Scientist: What is the target, and where does the binder sit?

Colleague: It is the pca regulon regulatory protein, an IclR family transcriptional regulator from Pseudomonadota. An 86-residue helical minibinder lies across a site made largely of loops. Every structure here is modeled, and every verdict on binding is a prediction from those models, not a measurement.

Scientist: The target sequence is: MSNSSLETAEKPKGLVGSLAYGLNIIMAFDRANPRMTLSQVSEKTGMDRAGARRYLLTLVHLGFVVQDGRLFQLTPKVMELGYAYLSSVPLADKAQYYLDRIRDQTGFPVALGIRDGLDVVHIASANSDEFSSPALTIGRRFPIAYASAGRCILAMMDKADRDTLLKEIKLEPMSEKSINTMAALRKQLQLVRKQGYAVVDQEMQIGVRSLAVPILNARGQITASFNTFTFSGIVPTEKLISDALPAIQAAAEELRATLI

The starting binder is: MIKLTSSDRRIALISKFYQIVMSYLYPRLNPEEKEVIRKLEKAVEKNDIREMNSLARELYRMLVKRLYGKGQDELLEELYRFLSRR

Predicted structure:
Amino acid sequence: MSNSSLETAEKPKGLVGSLAYGLNIIMAFDRANPRMTLSQVSEKTGMDRAGARRYLLTLVHLGFVVQDGRLFQLTPKVMELGYAYLSSVPLADKAQYYLDRIRDQTGFPVALGIRDGLDVVHIASANSDEFSSPALTIGRRFPIAYASAGRCILAMMDKADRDTLLKEIKLEPMSEKSINTMAALRKQLQLVRKQGYAVVDQEMQIGVRSLAVPILNARGQITASFNTFTFSGIVPTEKLISDALPAIQAAAEELRATLI
Amino acid sequence: MIKLTSSDRRIALISKFYQIVMSYLYPRLNPEEKEVIRKLEKAVEKNDIREMNSLARELYRMLVKRLYGKGQDELLEELYRFLSRR
């Protein structure tokens, strides 16, 4: 966040800043920062200390945060937010059988990704012991331009919507192998449209190679993407394609028949 | 279905080590640890298993020395498990 954090110079009409700040405090806790002091929350979120204190104490009152001395931490109540979303999204439930099947058939981990703004969010997954990854954690987000699932989604979007998103995308390389021009991204999207899948080779993280397939509904509209990955030192690109693509494409076609 | 050689298993373990560090610890790394990460990334690109193993172990020792007892012990134990498998 910028030094103005949750506020902009010109707030959108009807924005309730205190709600935005409270949500951002919840999101500031993570595996590396499971318990934080007021000062640590203030620093991590960019809020002044007085504001951060008010929002933290409200979250404590509501039961989303617990305070132990100077330290604050999330409670399990925050899981209710995730459950509210997932219980309303039948795609994740429908997809789980196919995710398990792809993982069982190929030995590769696989996730279901959807677009949320300029990110891909994994909302369901099937992990693999040999290729397990934190990237398959439910709720994990990735820049849409560098995720294989994101490239599938961008490639299959209506042109007008894609062009709008491309104007908003700022290419911030994630590795020395990341593409760094919009022209290169557009060429990748054209390839994905032509071949029906995306491969991202170490652009998000060195040593990781990912393959994704778009999931369309009956009207041909993009809804999601299945993606899998492997370690590039183990599985060459051509073998990832030959070993995984048929299973992933078959699952995407079968899932499509159940959508709308 | 891919079959993993013993070399493949070593690559997978070090790759998992690297992913845990990047996913959860990277913001807490000091400059020296980040330099080891850069070297590790180059070793991963080259698929240089000996160098990958050496750098991962070096990084682990640095992390334990600095972060043990500071709320990261479960992550450090997970990292150790990846390195201790042969």

What does the first step, Q19S, R28Y and L75I in the binder, do?

Colleague: It is predicted to be helpful. In helix 1, S19 keeps glutamine's hydrogen bond to target Q205 but loses the one to S133. Y28 trades a bond to the target's A32 backbone for one to N33, and I75 in helix 4 touches A32 as well as R31. Better fit there may contribute, though no mutation is isolated. All three carry forward into the incumbent, our best design so far.

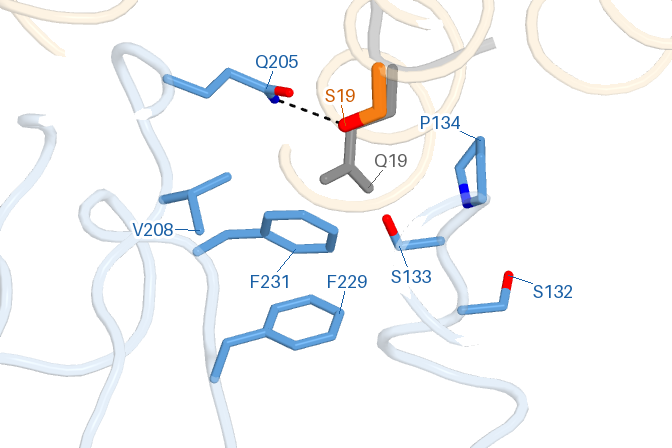
Q19S near target S133, P134 and Q205, with the old side chain gray, the new one orange and target residues blue. The close-ups each come from a single predicted structure, whose polar contacts are dashed; some don't hold up in repeat predictions, and the text doesn't count them.

Scientist: What about S15N, M22R and V44I?

Colleague: Together they are predicted to be helpful, and they join the incumbent. M22 had no stable contact, whereas arginine, a long hydrogen-bond donor, reaches the target's M174 backbone, a plausible source of the gain. N15 still rests on target F231, and I44 in helix 2 on I206. Binder E45 leaves I206 and forms a salt bridge with target K177.

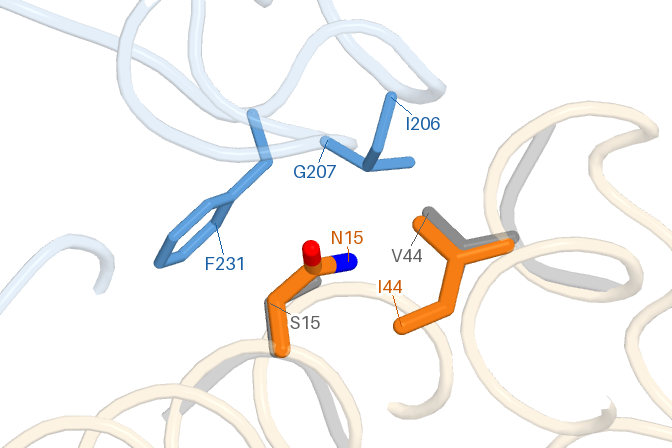
S15N and V44I near target I206, G207 and F231.

Scientist: And K42L, E45R and I75V?

Colleague: The prediction is harmful. Leucine cannot keep K42's salt bridge to target E176. R45 pairs with E176 instead, but gives up K177, and the smaller V75 loses target A32. The new bridge apparently does not cover those losses.

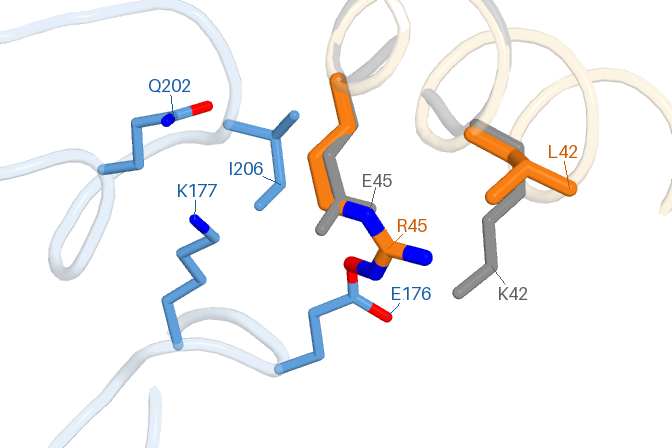
E45R and K42L near target E176, K177 and I206.

Scientist: How do K16L, K42S and I44L fare?

Colleague: They are predicted to be harmful. K16 donated hydrogen bonds to the target backbone at D129 and E130. Leucine still touches target F231 but cannot make those bonds. S42 loses the E176 bridge and L44 only grazes target I206, so blame may be shared.

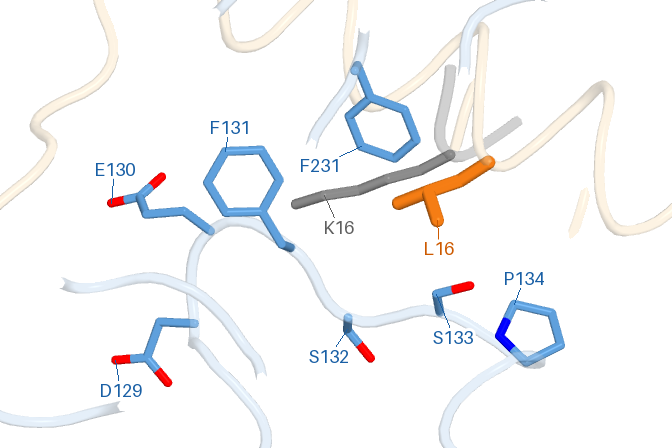
K16L near target D129, E130, F131 and F231.

Scientist: Suppose we take D8E, E45D and K46E.

Colleague: That is predicted to be harmless but no improvement, so the incumbent stays. E8 still lies against target I234, D45 keeps the bridge to K177, and position 46 has no stable contact either way. Binder K42 loses its bridge to E176, suggesting that pair is dispensable here.

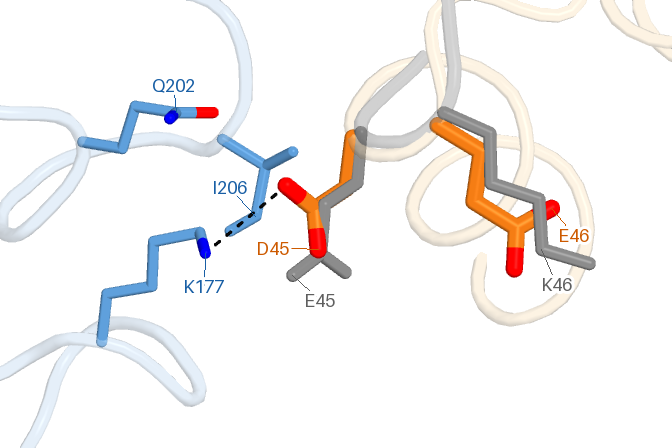
E45D and K46E near target K177, Q202 and I206.

Scientist: What happens with A12L, K16I and Q72N?

Colleague: This step is predicted to be harmful. L12 adds target F131 to its F231 contact, and N72 keeps the bond to the A32 backbone. But isoleucine at 16, like leucine, forfeits the D129 and E130 backbone bonds, which may outweigh the added packing.

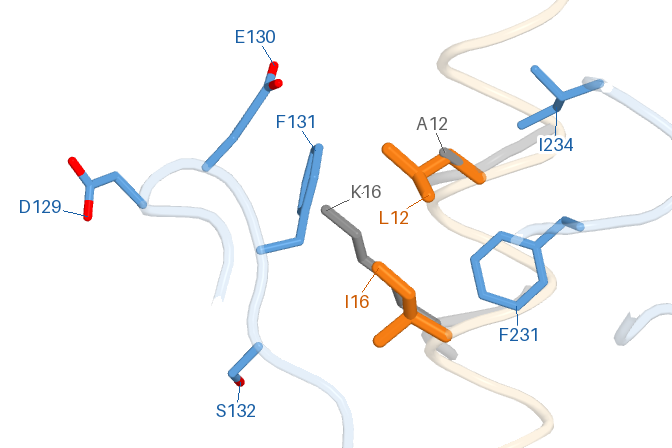
K16I and A12L near target D129, E130, F131 and F231.

Scientist: And I11N, S19A and Y24L?

Colleague: These are predicted to be very harmful. N11 loses target G233, A19 lacks the hydroxyl that bonded to Q205, and L24 keeps R31 but loses P134. Binder S23 also leaves P134, so helix 1 seems to loosen at several points.

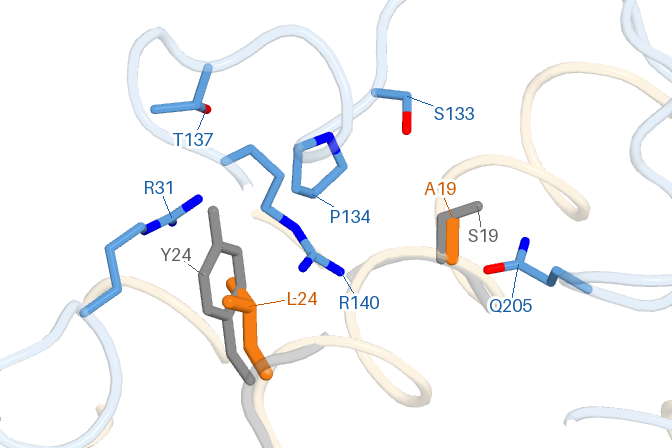
Y24L and S19A near target R31, P134 and Q205.

Scientist: What of A12L with R22F and G71P?

Colleague: The combination is predicted to be harmful. L12 spreads onto target E130, F131 and I234, while loop position 71 stays peripheral. F22 leans on target Q205 but cannot replace arginine's bond to M174. That loss may matter, as may crowding at 12.

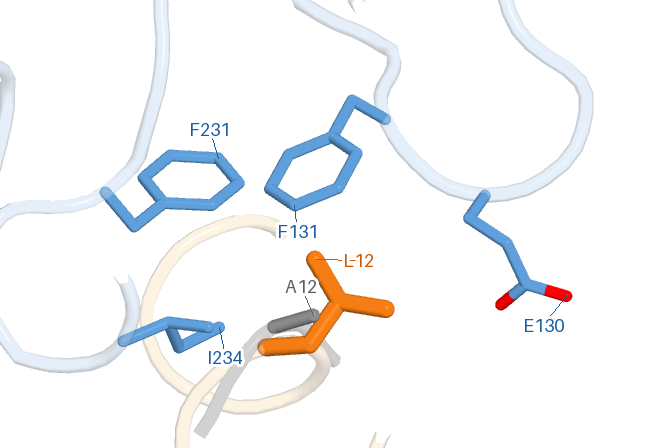
A12L near target E130, F131, F231 and I234.

Scientist: How about F17V, E35A and Q72I?

Colleague: Harmful, by prediction. I72 touches target A32 without glutamine's backbone bond, and binder K16 slips off target E130 and F131. Positions 17 and 35 have no stable target contact before or after, so any effect from them is probably indirect.

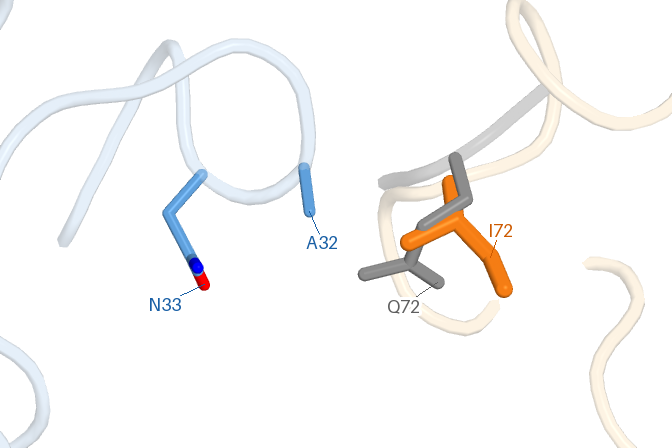
Q72I near target A32 and N33.

Scientist: And D8E, Y68K and Q72P?

Colleague: They are predicted to be harmless, leaving the incumbent in place. E8 retains target I234, and position 68 stays off the interface. P72 also touches target A32 without the backbone bond, so that bond looks optional, although binder Y28 gains contacts with target D30 and K44 that might compensate.

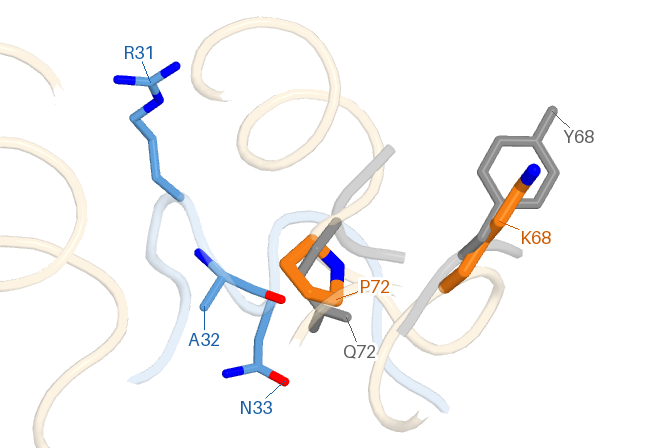
Q72P and Y68K near target R31, A32 and N33.

Scientist: What do Y24Q, Y28Q and I75D do?

Colleague: They are predicted to be severely harmful. Q24 bonds to target R31 but loses P134, Q28 loses the N33 bond, and D75 leaves R31 and A32. Binder K16 loses its backbone bonds too. This patch seems to prefer rings and nonpolar bulk to smaller polar groups.

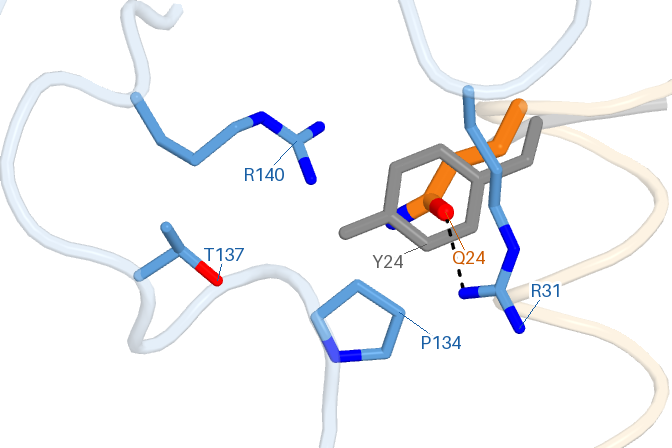
Y24Q near target R31, P134 and R140.

Scientist: Now R9N, N15W and S19T?

Colleague: The models predict a very harmful result. Position 9 only brushed target E130 and now leaves it. W15 adds a backbone bond to target G207, and T19 keeps Q205 and adds P134. Yet binder I11 loses target G233 and K16 loses its E130 bond, so the extra bulk may displace helix 1.

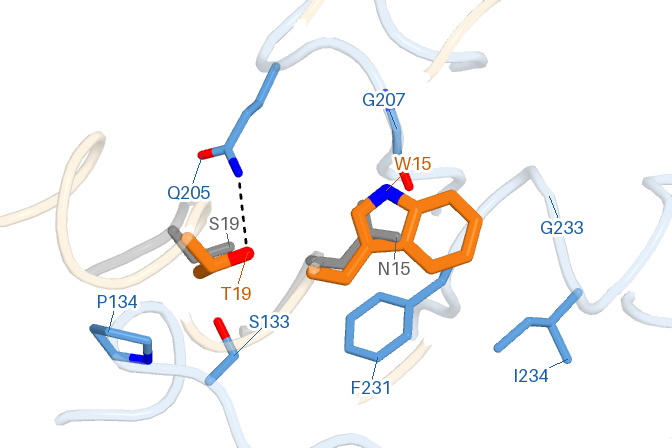
N15W and S19T near target P134, Q205, G207 and F231.

Scientist: What about R22L, I44V and E45F?

Colleague: That set is predicted to be strongly harmful. L22 loses target M174 and meets Q205, G207 and F231 instead. V44 leaves target I206, F45 loses the K177 bridge, and both merely skim the region around G233. The binder appears to shift as a whole.

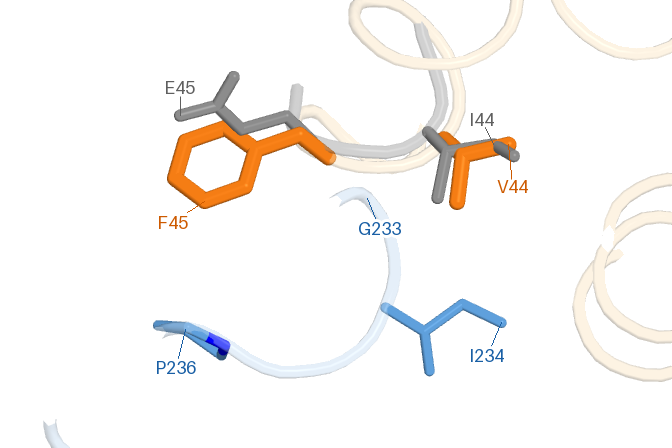
E45F and I44V near target G233, I234 and P236, with the old binder overlaid on the new pose.

Scientist: And R22G, E41R and K42R?

Colleague: Very harmful is the prediction. R41 gains a bridge to target E176 and contact with I206, but R42 loses lysine's bridge. Glycine at 22 gives up the M174 bond and may also destabilize helix 1.

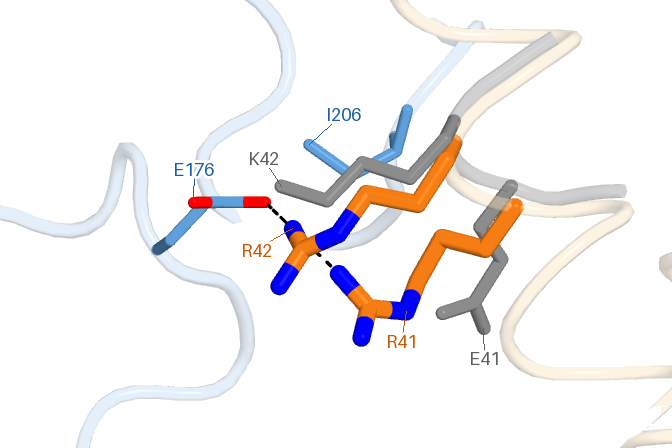
E41R and K42R near target E176 and I206.

Scientist: How do L4A, I11L and Y18F compare?

Colleague: They are predicted to be highly harmful. A4 hardly reaches target E130, while F18 still rests on Q205. L11 keeps target I234 but loses G233, as does binder N47, and E45 loses its K177 bridge. Isoleucine's branching may suit this spot better than leucine's.

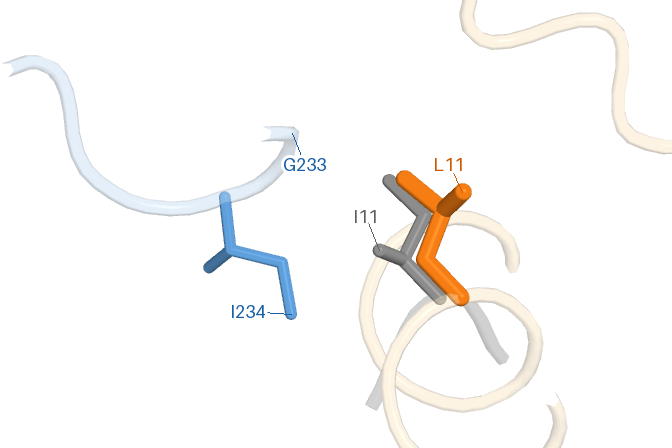
I11L near target G233 and I234.

Scientist: What about D8Y, Y24M and E74L?

Colleague: The step is predicted to be very harmful. Y8 keeps target I234, and position 74 loses only a glancing contact with R31. M24 holds target R31 but loses P134, as does binder S23. Aromatic rings pack well on proline, which may explain why tyrosine is hard to replace.

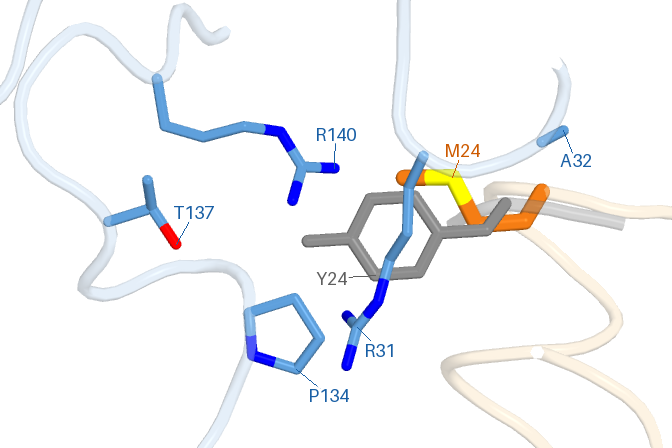
Y24M near target R31, P134 and R140.

Scientist: And D8E, S19A and K70P?

Colleague: These are predicted to be markedly harmful. E8 keeps target I234, as in the harmless steps, while A19 again loses the Q205 bond. Position 70 has no stable target contact, but proline may reshape its loop: binder I75 loses target A32, and E78 loses its bridge to R31.

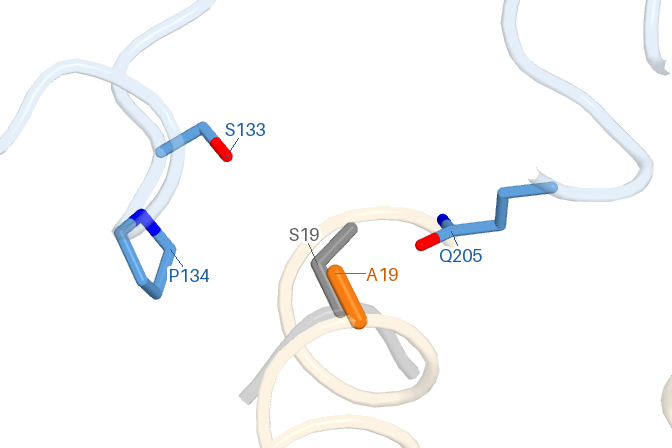
S19A near target S133, P134 and Q205.

Scientist: Which design comes out best?

Colleague: The one carrying S15N, Q19S, M22R, R28Y, V44I and L75I, predicted to bind better than the start, with a confidently modeled interface: MIKLTSSDRRIALINKFYSIVRSYLYPYLNPEEKEVIRKLEKAIEKNDIREMNSLARELYRMLVKRLYGKGQDEILEELYRFLSRR

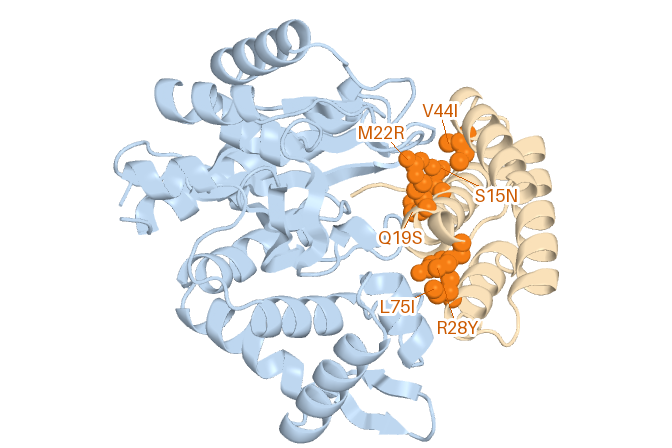
The final complex, with the target pale blue, the binder pale orange and side chains changed from the start as orange spheres.

Scientist: So what does this target want?

Colleague: The mutations come in groups, so each preference is an inference. The predictions favor hydrogen-bond donors along binder helix 1: K16 for the target's D129 and E130 backbone, a small S19 for Q205, and R22 for the M174 backbone. They favor aromatic Y24 against target R31 and P134, and Y28 by A32 and N33. Isoleucine suits binder 11 against target G233 and I234, 44 against I206, and 75 against R31 and A32, while an acid at 45 pairs with target K177.

The predictions disfavor nonpolar replacements at binder 16, 19 and 22, losing the ring at 24, and large side chains at 12 or 15 beside target F231, even when these add contacts.